The target was Sigma-70 region 2, from Eubacteriales.

Target sequence: MEDILSVPQTYTEYELEEITPIINKWLLTLSKKEQALFILRYWQGESVKSIAKQWNTSSNKLSGKLFRLRNNLKQALEKEGIFL

Starting antibody Fv, with each chain numbered sequentially: VH: EVKLHQSGAELVNPGASVKISCKAPGYSFLLYELEWVKQRPGHGLEWIGEIILLFNPINYNEKFKDKATFTADTSSNTAYMQLSSLTSDDSAVYYCAKDEFAYWGQGTTVTVSS VL: DIELTQSPSSMYASLGERVTITCKASQDVDNLLNWFQQKPGKSPKTLIYHASNLLDGVPSRFSGSGSGQDYSLIISSLEFEDMGIYYCLQTYDFPVTFGGGTKLELK

Modelled complex:
């Protein structure tokens, strides 16, 4: 299984070791656009407006997708015993 | 039902630094933007910036980029904001908020003595 | 920066009255507009996110509407506990900005 995200140097290995495999597995269940959206927002920190302009779509539509992605990830983490 | 708990009030001298903490139970910080907000009477609310704790990208309001520094301790699920070179203009209530401002901390009052 | 202008800045209303508070943005914010309440000495409590979605645990007498630049918070039947200051904020673009507030007082 290919890893999409690498572990940041400033993150504790214990928590990253627990969470990163779950997030990588979860990302592979998403479409390519959903993967890119999550990475741009949560890994690179780009604003929703910036992503919307780049993708020629509305900020509200992307915010709605991000909301659903966060809830879906929360459920995936909870199935692995990690509660948010 | 999610509660953000902030550190207590601070009375500090001009020119000093202060570090405010914001904590939530479990891993709730890891998936969400954590926002920092300043509130002063007569000046309304001002966004200081955000940190996304999962991978630590930070967006500062340009107004605060030389005043505030965001850090996090993922082992304790705690985010921090340090305010440097304090002046009387920094006396305010500071809030953390998460999930697009859906949930707010109780606030931390910082008073810079004159 | 996107300016948010609330109207009115303060108002008096009677129990049971329908109250409408408006927030006008300096540009289209694509419904990325939240409403929150703050009582004296208390932390903010968010009521509405993304223009019209009621947060869990918020009474159904609160609703939000609007699009583009023009947004409203509506309290269908005012209750004593609704006194306080109401704010809008936009998350459409950085920096995040806030309205100046609307103080709601009992008549």
């Amino acid at each position: 299984m290919e890893d999409i995200l690498s572990v940041p140097q400033t993150y504790t290995e214990y928590e990253l070791e627990e969470i990163t495999p779950i997030i990588n597995k979860w990302l592979l269940t998403l479409s390519k656009k959903e993967q890119a959206l999550f990475i741009l927002r949560y890994w690179q920190g780009e604003s929703v407006k910036s992503i919307a302009k780049q993708w020629n779509t509305s900020s509200n539509k992307l915010s709605g997708k991000l909301f659903r992605l966060r809830n879906n990830l929360k459920q995936a983490l909870e199935k692995e015993g990690i509660f948010l | 039902e999610v509660k953000l708990h902030q550190s207590g009030a601070e009375l500090v001298n001009p020119g000093a630094s202060v570090k405010i903490s914001c904590k939530a139970p479990g891993y709730s910080f890891l998936l969400y933007e954590l926002e920092w907000v300043k509130q002063r009477p007569g000046h309304g609310l001002e966004w200081i910036g955000e940190i996304i704790l999962l991978f630590n990208p930070i967006n500062y309001n340009e107004k605060f980029k030389d005043k505030a520094t965001f850090t996090a301790d993922t082992s304790s699920n705690t985010a921090y904001m340090q305010l440097s070179s304090l002046t009387s203009d920094d006396s305010a209530v500071y809030y953390c908020a998460k999930d697009e401002f859906a949930y707010w901390g109780q606030g931390t009052t910082v008073t810079v003595s004159s | 920066d996107i300016e948010l202008t609330q109207s009115p800045s303060s108002m008096y209303a009677s129990l049971g009255e329908r109250v409408t508070i408006t927030c006008k943005a300096s540009q289209d914010v694509d419904n990325l507009l939240n409403w929150f309440q703050q009582k004296p000495g208390k932390s903010p409590k968010t009521l509405i996110y993304h223009a019209s979605n009621l947060l869990d645990g918020v009474p159904s007498r609160f609703s939000g509407s609007g699009s583009g630049q023009d947004y409203s918070l509506i309290i269908s039947s005012l209750e004593f506990e609704d006194m306080g200051i109401y704010y809008c904020l936009q998350t459409y673009d950085f920096p995040v900005t806030f309205g100046g507030g609307t103080k709601l007082e009992l008549k």

Every structure here was computed, and every effect on binding is a prediction, not a measurement.

## Design 1: light D30E

We begin with light Asp30, which hydrogen-bonded to the backbone of target Ser59 and Asn60. The predicted affinity of the D30E variant, set against the starting sequence, came out about even. Glutamate kept those bonds and reached target Ser58, apparently to little benefit. The parent sequence, meaning the best so far, stayed unchanged.

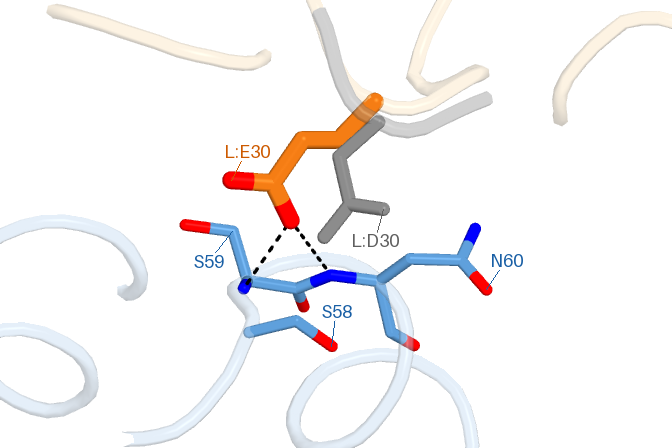
Light D30E, with the old side chain in gray, the new in orange, and target Ser58, Ser59 and Asn60 in blue. Here and below, any dashes link polar atoms that lie close in one sampled model; a bond that most other predictions lack is treated as absent in the text.

## Design 2: heavy S28F

Heavy Ser28 rested against target Leu84. For S28F, the predicted outcome was a gain of affinity. The ring reached target Lys74, Leu77, Glu78 and Phe83 as well as Leu84, probably burying nonpolar surface that serine was too small to cover. This became the parent sequence.

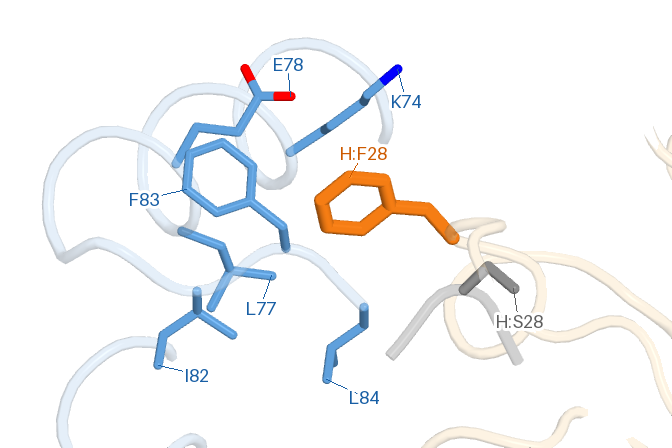
Heavy S28F among target Lys74, Leu77, Glu78, Phe83 and Leu84.

## Design 3: heavy E50R and I52R, light L32F

Heavy Glu50 formed a salt bridge with target Arg41, heavy Ile52 touched target Arg41 and Tyr42, and light Leu32 touched target Ser59. With all three mutated, modeled engagement of the target waned sharply. No reliable pose emerged, and the design was dropped. Two arginines beside target Arg41 plausibly caused repulsion, though no mutation was tested alone.

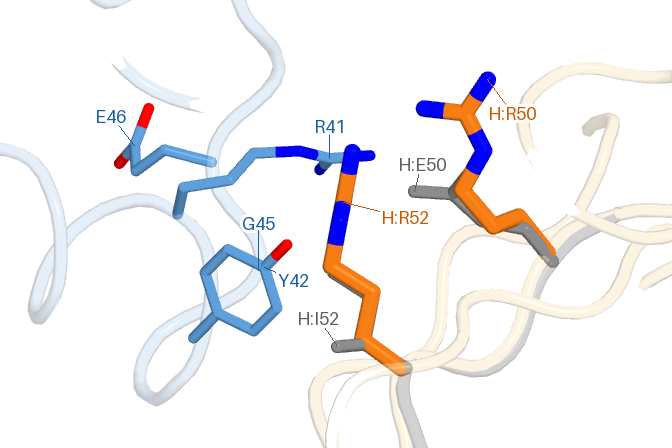
Heavy E50R and I52R, laid onto the parent sequence's pose, near target Arg41 and Tyr42.

## Design 4: light Y92F

Light Tyr92 lay against target Lys49 and Ser59. Introduced into this binder, Y92F was predicted to be roughly neutral for binding. Phenylalanine kept both contacts, suggesting that the hydroxyl contributed little. The parent sequence stood.

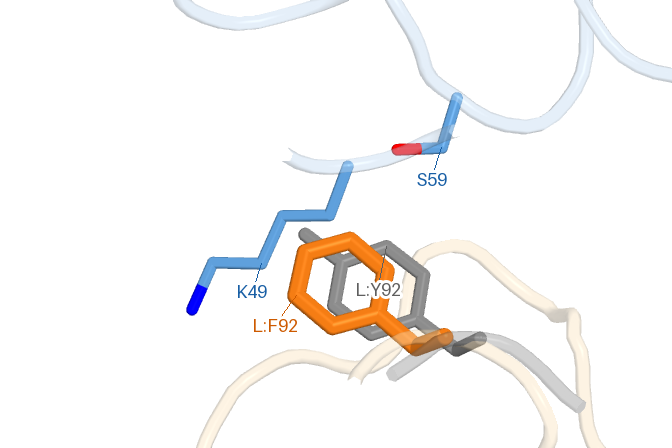
Light Y92F beside target Lys49 and Ser59.

## Design 5: light L32N

Light Leu32, remember, touched target Ser59. The computed affinity of the L32N variant came out behind that of the parent sequence. Asparagine only grazed target Ser59 and Ser63, and light Asp30 lost a hydrogen bond to target Asn60. Leucine's packing seemed useful even on this polar surface, and it stayed.

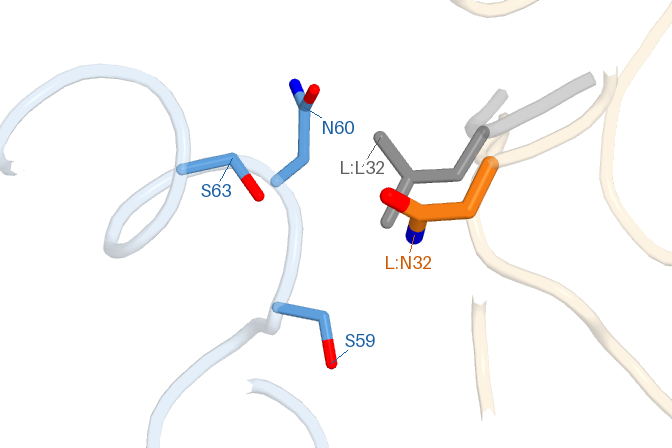
Light L32N near target Ser59, Asn60 and Ser63.

## Design 6: heavy E33M

Heavy Glu33 also formed a salt bridge with target Arg41. For E33M, the prediction was higher affinity. Methionine lay against target Arg41 and Tyr42, while heavy Phe28 and Phe29 gained backbone hydrogen bonds to target Phe83 and Leu84. With heavy Glu50 already pairing with the arginine, nonpolar contact may have been worth more than another charge. The mutation was carried forward.

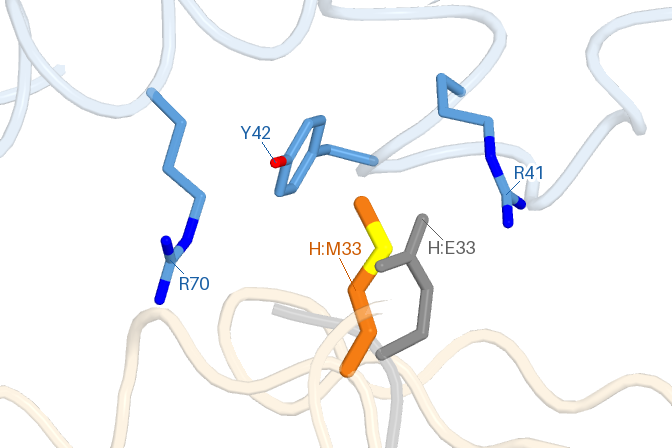
Heavy E33M with target Arg41, Tyr42 and Arg70.

## Design 7: heavy Y27H, F28N and L54T

Heavy Tyr27 touched target Phe83, heavy Phe28 covered target Lys74, Glu78 and Phe83, and heavy Leu54 met target Ile23 and Phe38. Predicted engagement by the triple variant fell steeply. It could not be placed with confidence and was discarded. Shrinking three side chains and making them more polar probably cost hydrophobic contact, but their effects could not be separated.

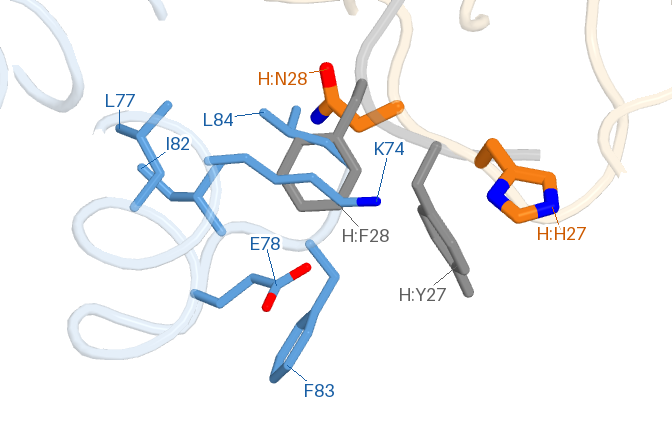
Heavy Y27H and F28N with target Lys74, Leu77, Glu78 and Phe83.

## Design 8: heavy L30I

Heavy Leu30 touched target Tyr11 and Leu84, sharing a backbone hydrogen bond with the latter. L30I was a predicted improvement for binding and joined the parent sequence. Isoleucine still touched target Tyr11 but found no new partner, so the contacts did not explain the gain. Branching nearer the backbone may have steadied the loop.

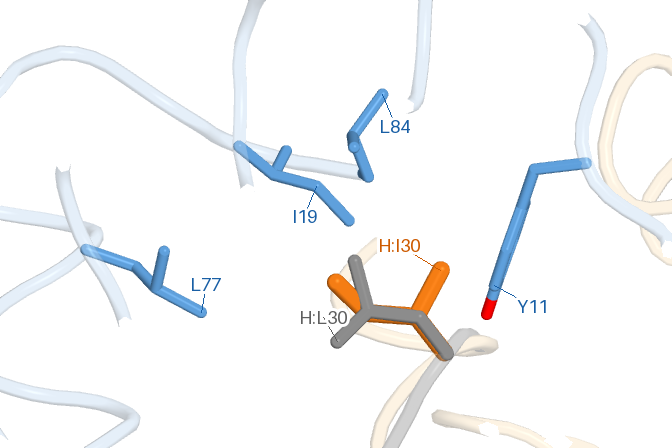
Heavy L30I amid target Tyr11, Ile19, Leu77 and Leu84.

## Design 9: heavy E100S

Heavy Glu100, in CDR-H3, only brushed target Ser63. The modeled affinity of E100S came out about level with the parent sequence. Serine made no lasting contact, but there had apparently been little to lose. The mutation was not kept.

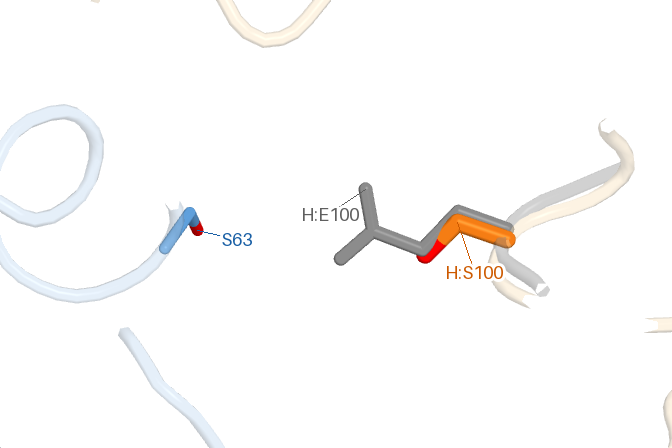
Heavy E100S near target Ser63.

## Design 10: heavy F28S

Heavy Phe28 now lay across target Lys74, Leu77, Glu78 and Phe83. For the reversion F28S, the predicted outcome was a large loss of affinity. Serine reached only target Leu84, and heavy Phe29 lost its backbone bond to that residue. The ring seemed to anchor the surrounding loop, and it was retained.

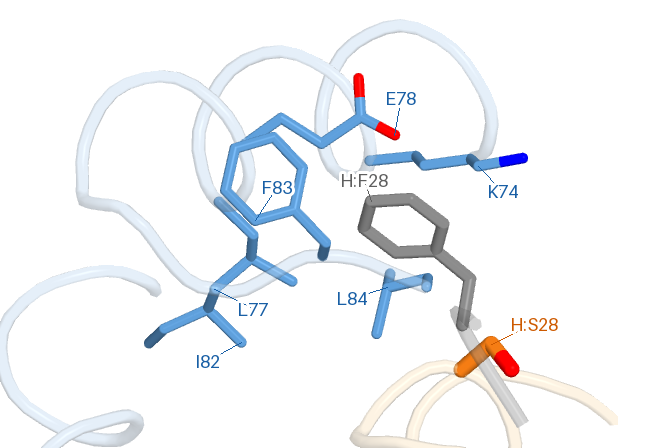
Heavy F28S among target Lys74, Leu77, Glu78, Phe83 and Leu84.

## Design 11: heavy F28Y, N56T and P57Y

Heavy Phe28 occupied that same patch, heavy Asn56 hydrogen-bonded to target Thr10, and heavy Pro57 touched target Tyr42, Trp43 and Gly45. With all three replaced, computed engagement weakened greatly. There was no trustworthy pose to interpret, and the parent sequence remained. A buried hydroxyl or the loss of proline's rigidity could have contributed, but neither was isolated.

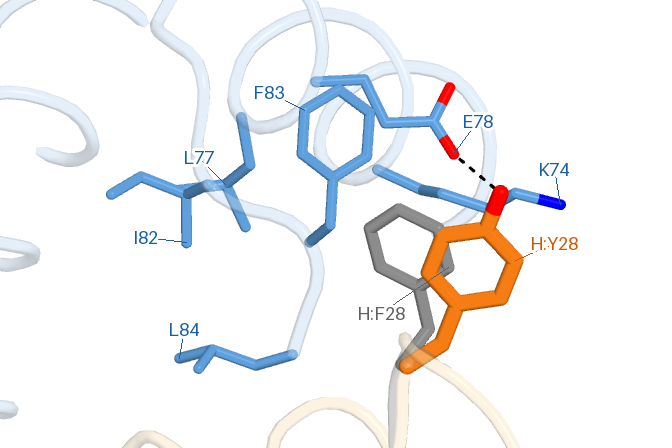
Heavy F28Y with target Lys74, Leu77, Glu78 and Phe83.

## Design 12: light D30Y, H50E and Y92N

Light Asp30 bonded to the backbone of target Ser59 and Asn60, light His50 skimmed target Asn60 and Ser63, and light Tyr92 touched target Lys49 and Ser59. Together, the mutations were a major predicted setback for binding and were dropped. Light Glu50 gained a hydrogen bond to target Ser63, and light Asn92 bonded to target Lys49 and Ser59, but light Tyr30 merely rested on target Ser59. Losing aspartate's bonds may have outweighed the additions, though the blame could not be assigned.

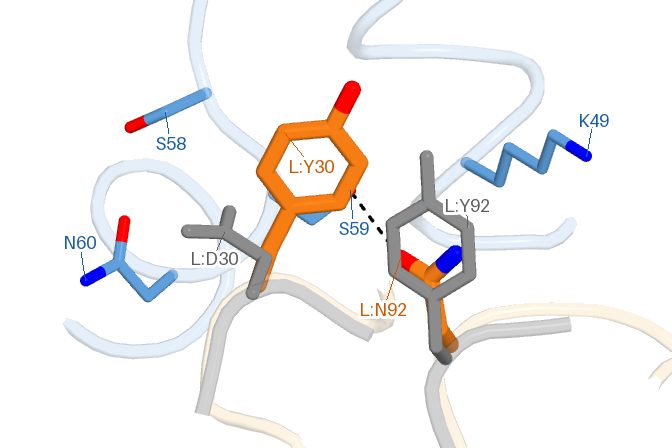
Light D30Y and Y92N with target Lys49, Ser58, Ser59 and Asn60.

## Design 13: heavy L53I and I58K, light Y92D

Heavy Leu53 bonded through its backbone to target Tyr11, heavy Ile58 had no stable target contact, and light Tyr92 still touched target Lys49 and Ser59. This variant's predicted affinity came out ahead, making it the parent sequence. Light Asp92 took over a salt bridge to target Lys49 from light Asp93 and hydrogen-bonded to target Ser59. Heavy Ile53 scarcely reached target Tyr11, and heavy Lys58 found no steady partner. Aspartate offered the most visible explanation, but any of the three could have helped.

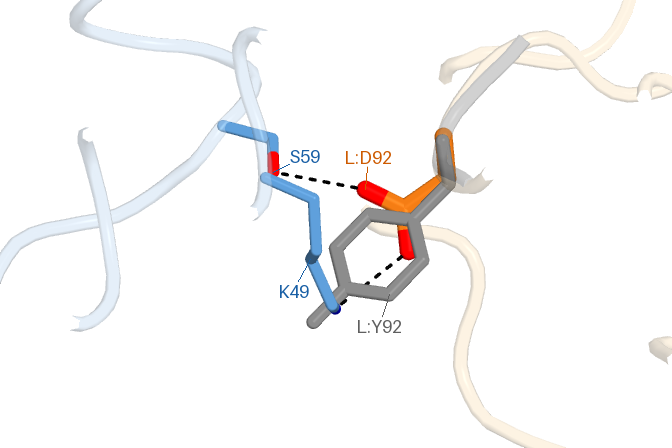
Light Y92D beside target Lys49 and Ser59.

## Design 14: heavy L54W

Heavy Leu54 nestled against target Ile23, Phe38 and Tyr42, its backbone bonded to target Tyr11. For W at this position, that is L54W, the prediction was far lower affinity. Tryptophan instead met target Leu16, Ile19, Thr20 and Ile23, while heavy Met33 lost contact with target Arg41. The ring was probably too bulky for leucine's niche, and it was rejected.

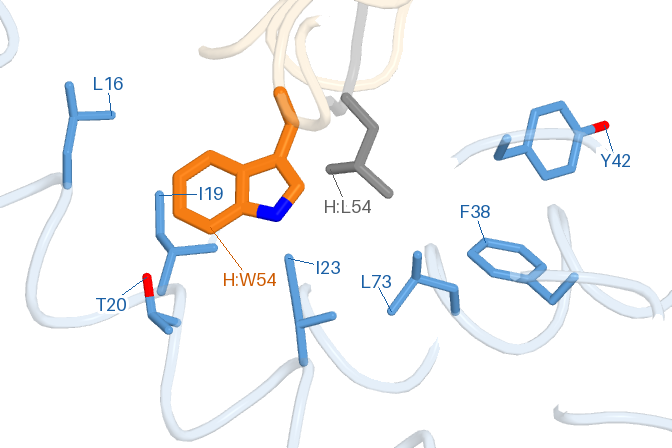
Heavy L54W among target Leu16, Ile19, Ile23, Phe38 and Tyr42.

## Design 15: light L32Q

Light Leu32 now touched target Ser59 and Asn60. Modeled engagement by the L32Q variant waned. Glutamine hydrogen-bonded to target Asn60 and Ser63, but light Asp30 lost a bond to target Asn60, just as with L32N. The new bonds may not have repaid the cost of shedding water from an amide. Leucine stayed.

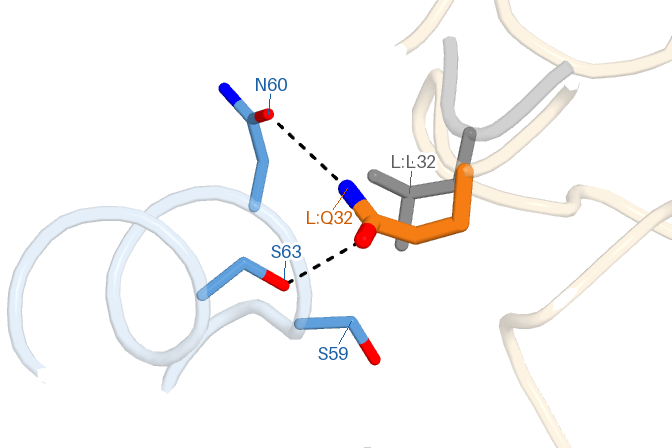
Light L32Q near target Ser59, Asn60 and Ser63.

## What the predictions favored

Design 13 was the best overall, with a confidently modeled interface and far better predicted binding than the start. It carried heavy S28F, L30I, E33M, L53I and I58K, plus light Y92D.

Final sequence: VH: EVKLHQSGAELVNPGASVKISCKAPGYFFILYMLEWVKQRPGHGLEWIGEIIILFNPKNYNEKFKDKATFTADTSSNTAYMQLSSLTSDDSAVYYCAKDEFAYWGQGTTVTVSS VL: DIELTQSPSSMYASLGERVTITCKASQDVDNLLNWFQQKPGKSPKTLIYHASNLLDGVPSRFSGSGSGQDYSLIISSLEFEDMGIYYCLQTDDFPVTFGGGTKLELK

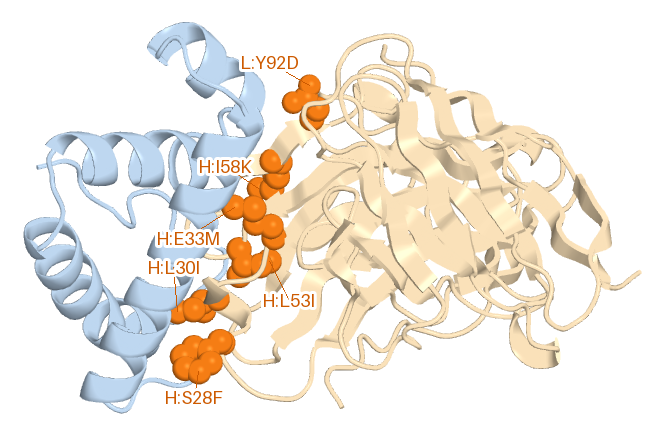
The final complex, with the target pale blue, the binder pale orange and the mutated side chains as orange spheres.

So what did this target want? The predictions favored nonpolar heavy-chain contacts, most clearly Phe28 on the patch around target Leu77 and Phe83. They also favored heavy Ile30 against target Tyr11, heavy Met33 against target Arg41 and Tyr42, and a leucine-sized residue at heavy 54 against target Ile23 and Phe38.

Around those contacts, acids met the target's positive charges: heavy Glu50 with target Arg41, heavy Asp99 with target Arg70, and light Asp92 with target Lys49. Light 30 accepted either acid, while light 32 did best with leucine.

The predictions argued against serine at heavy 28, tryptophan at heavy 54, amides at light 32 and, less certainly, positive charges facing target Arg41. Extra hydrogen bonds alone were no guarantee of better predicted binding.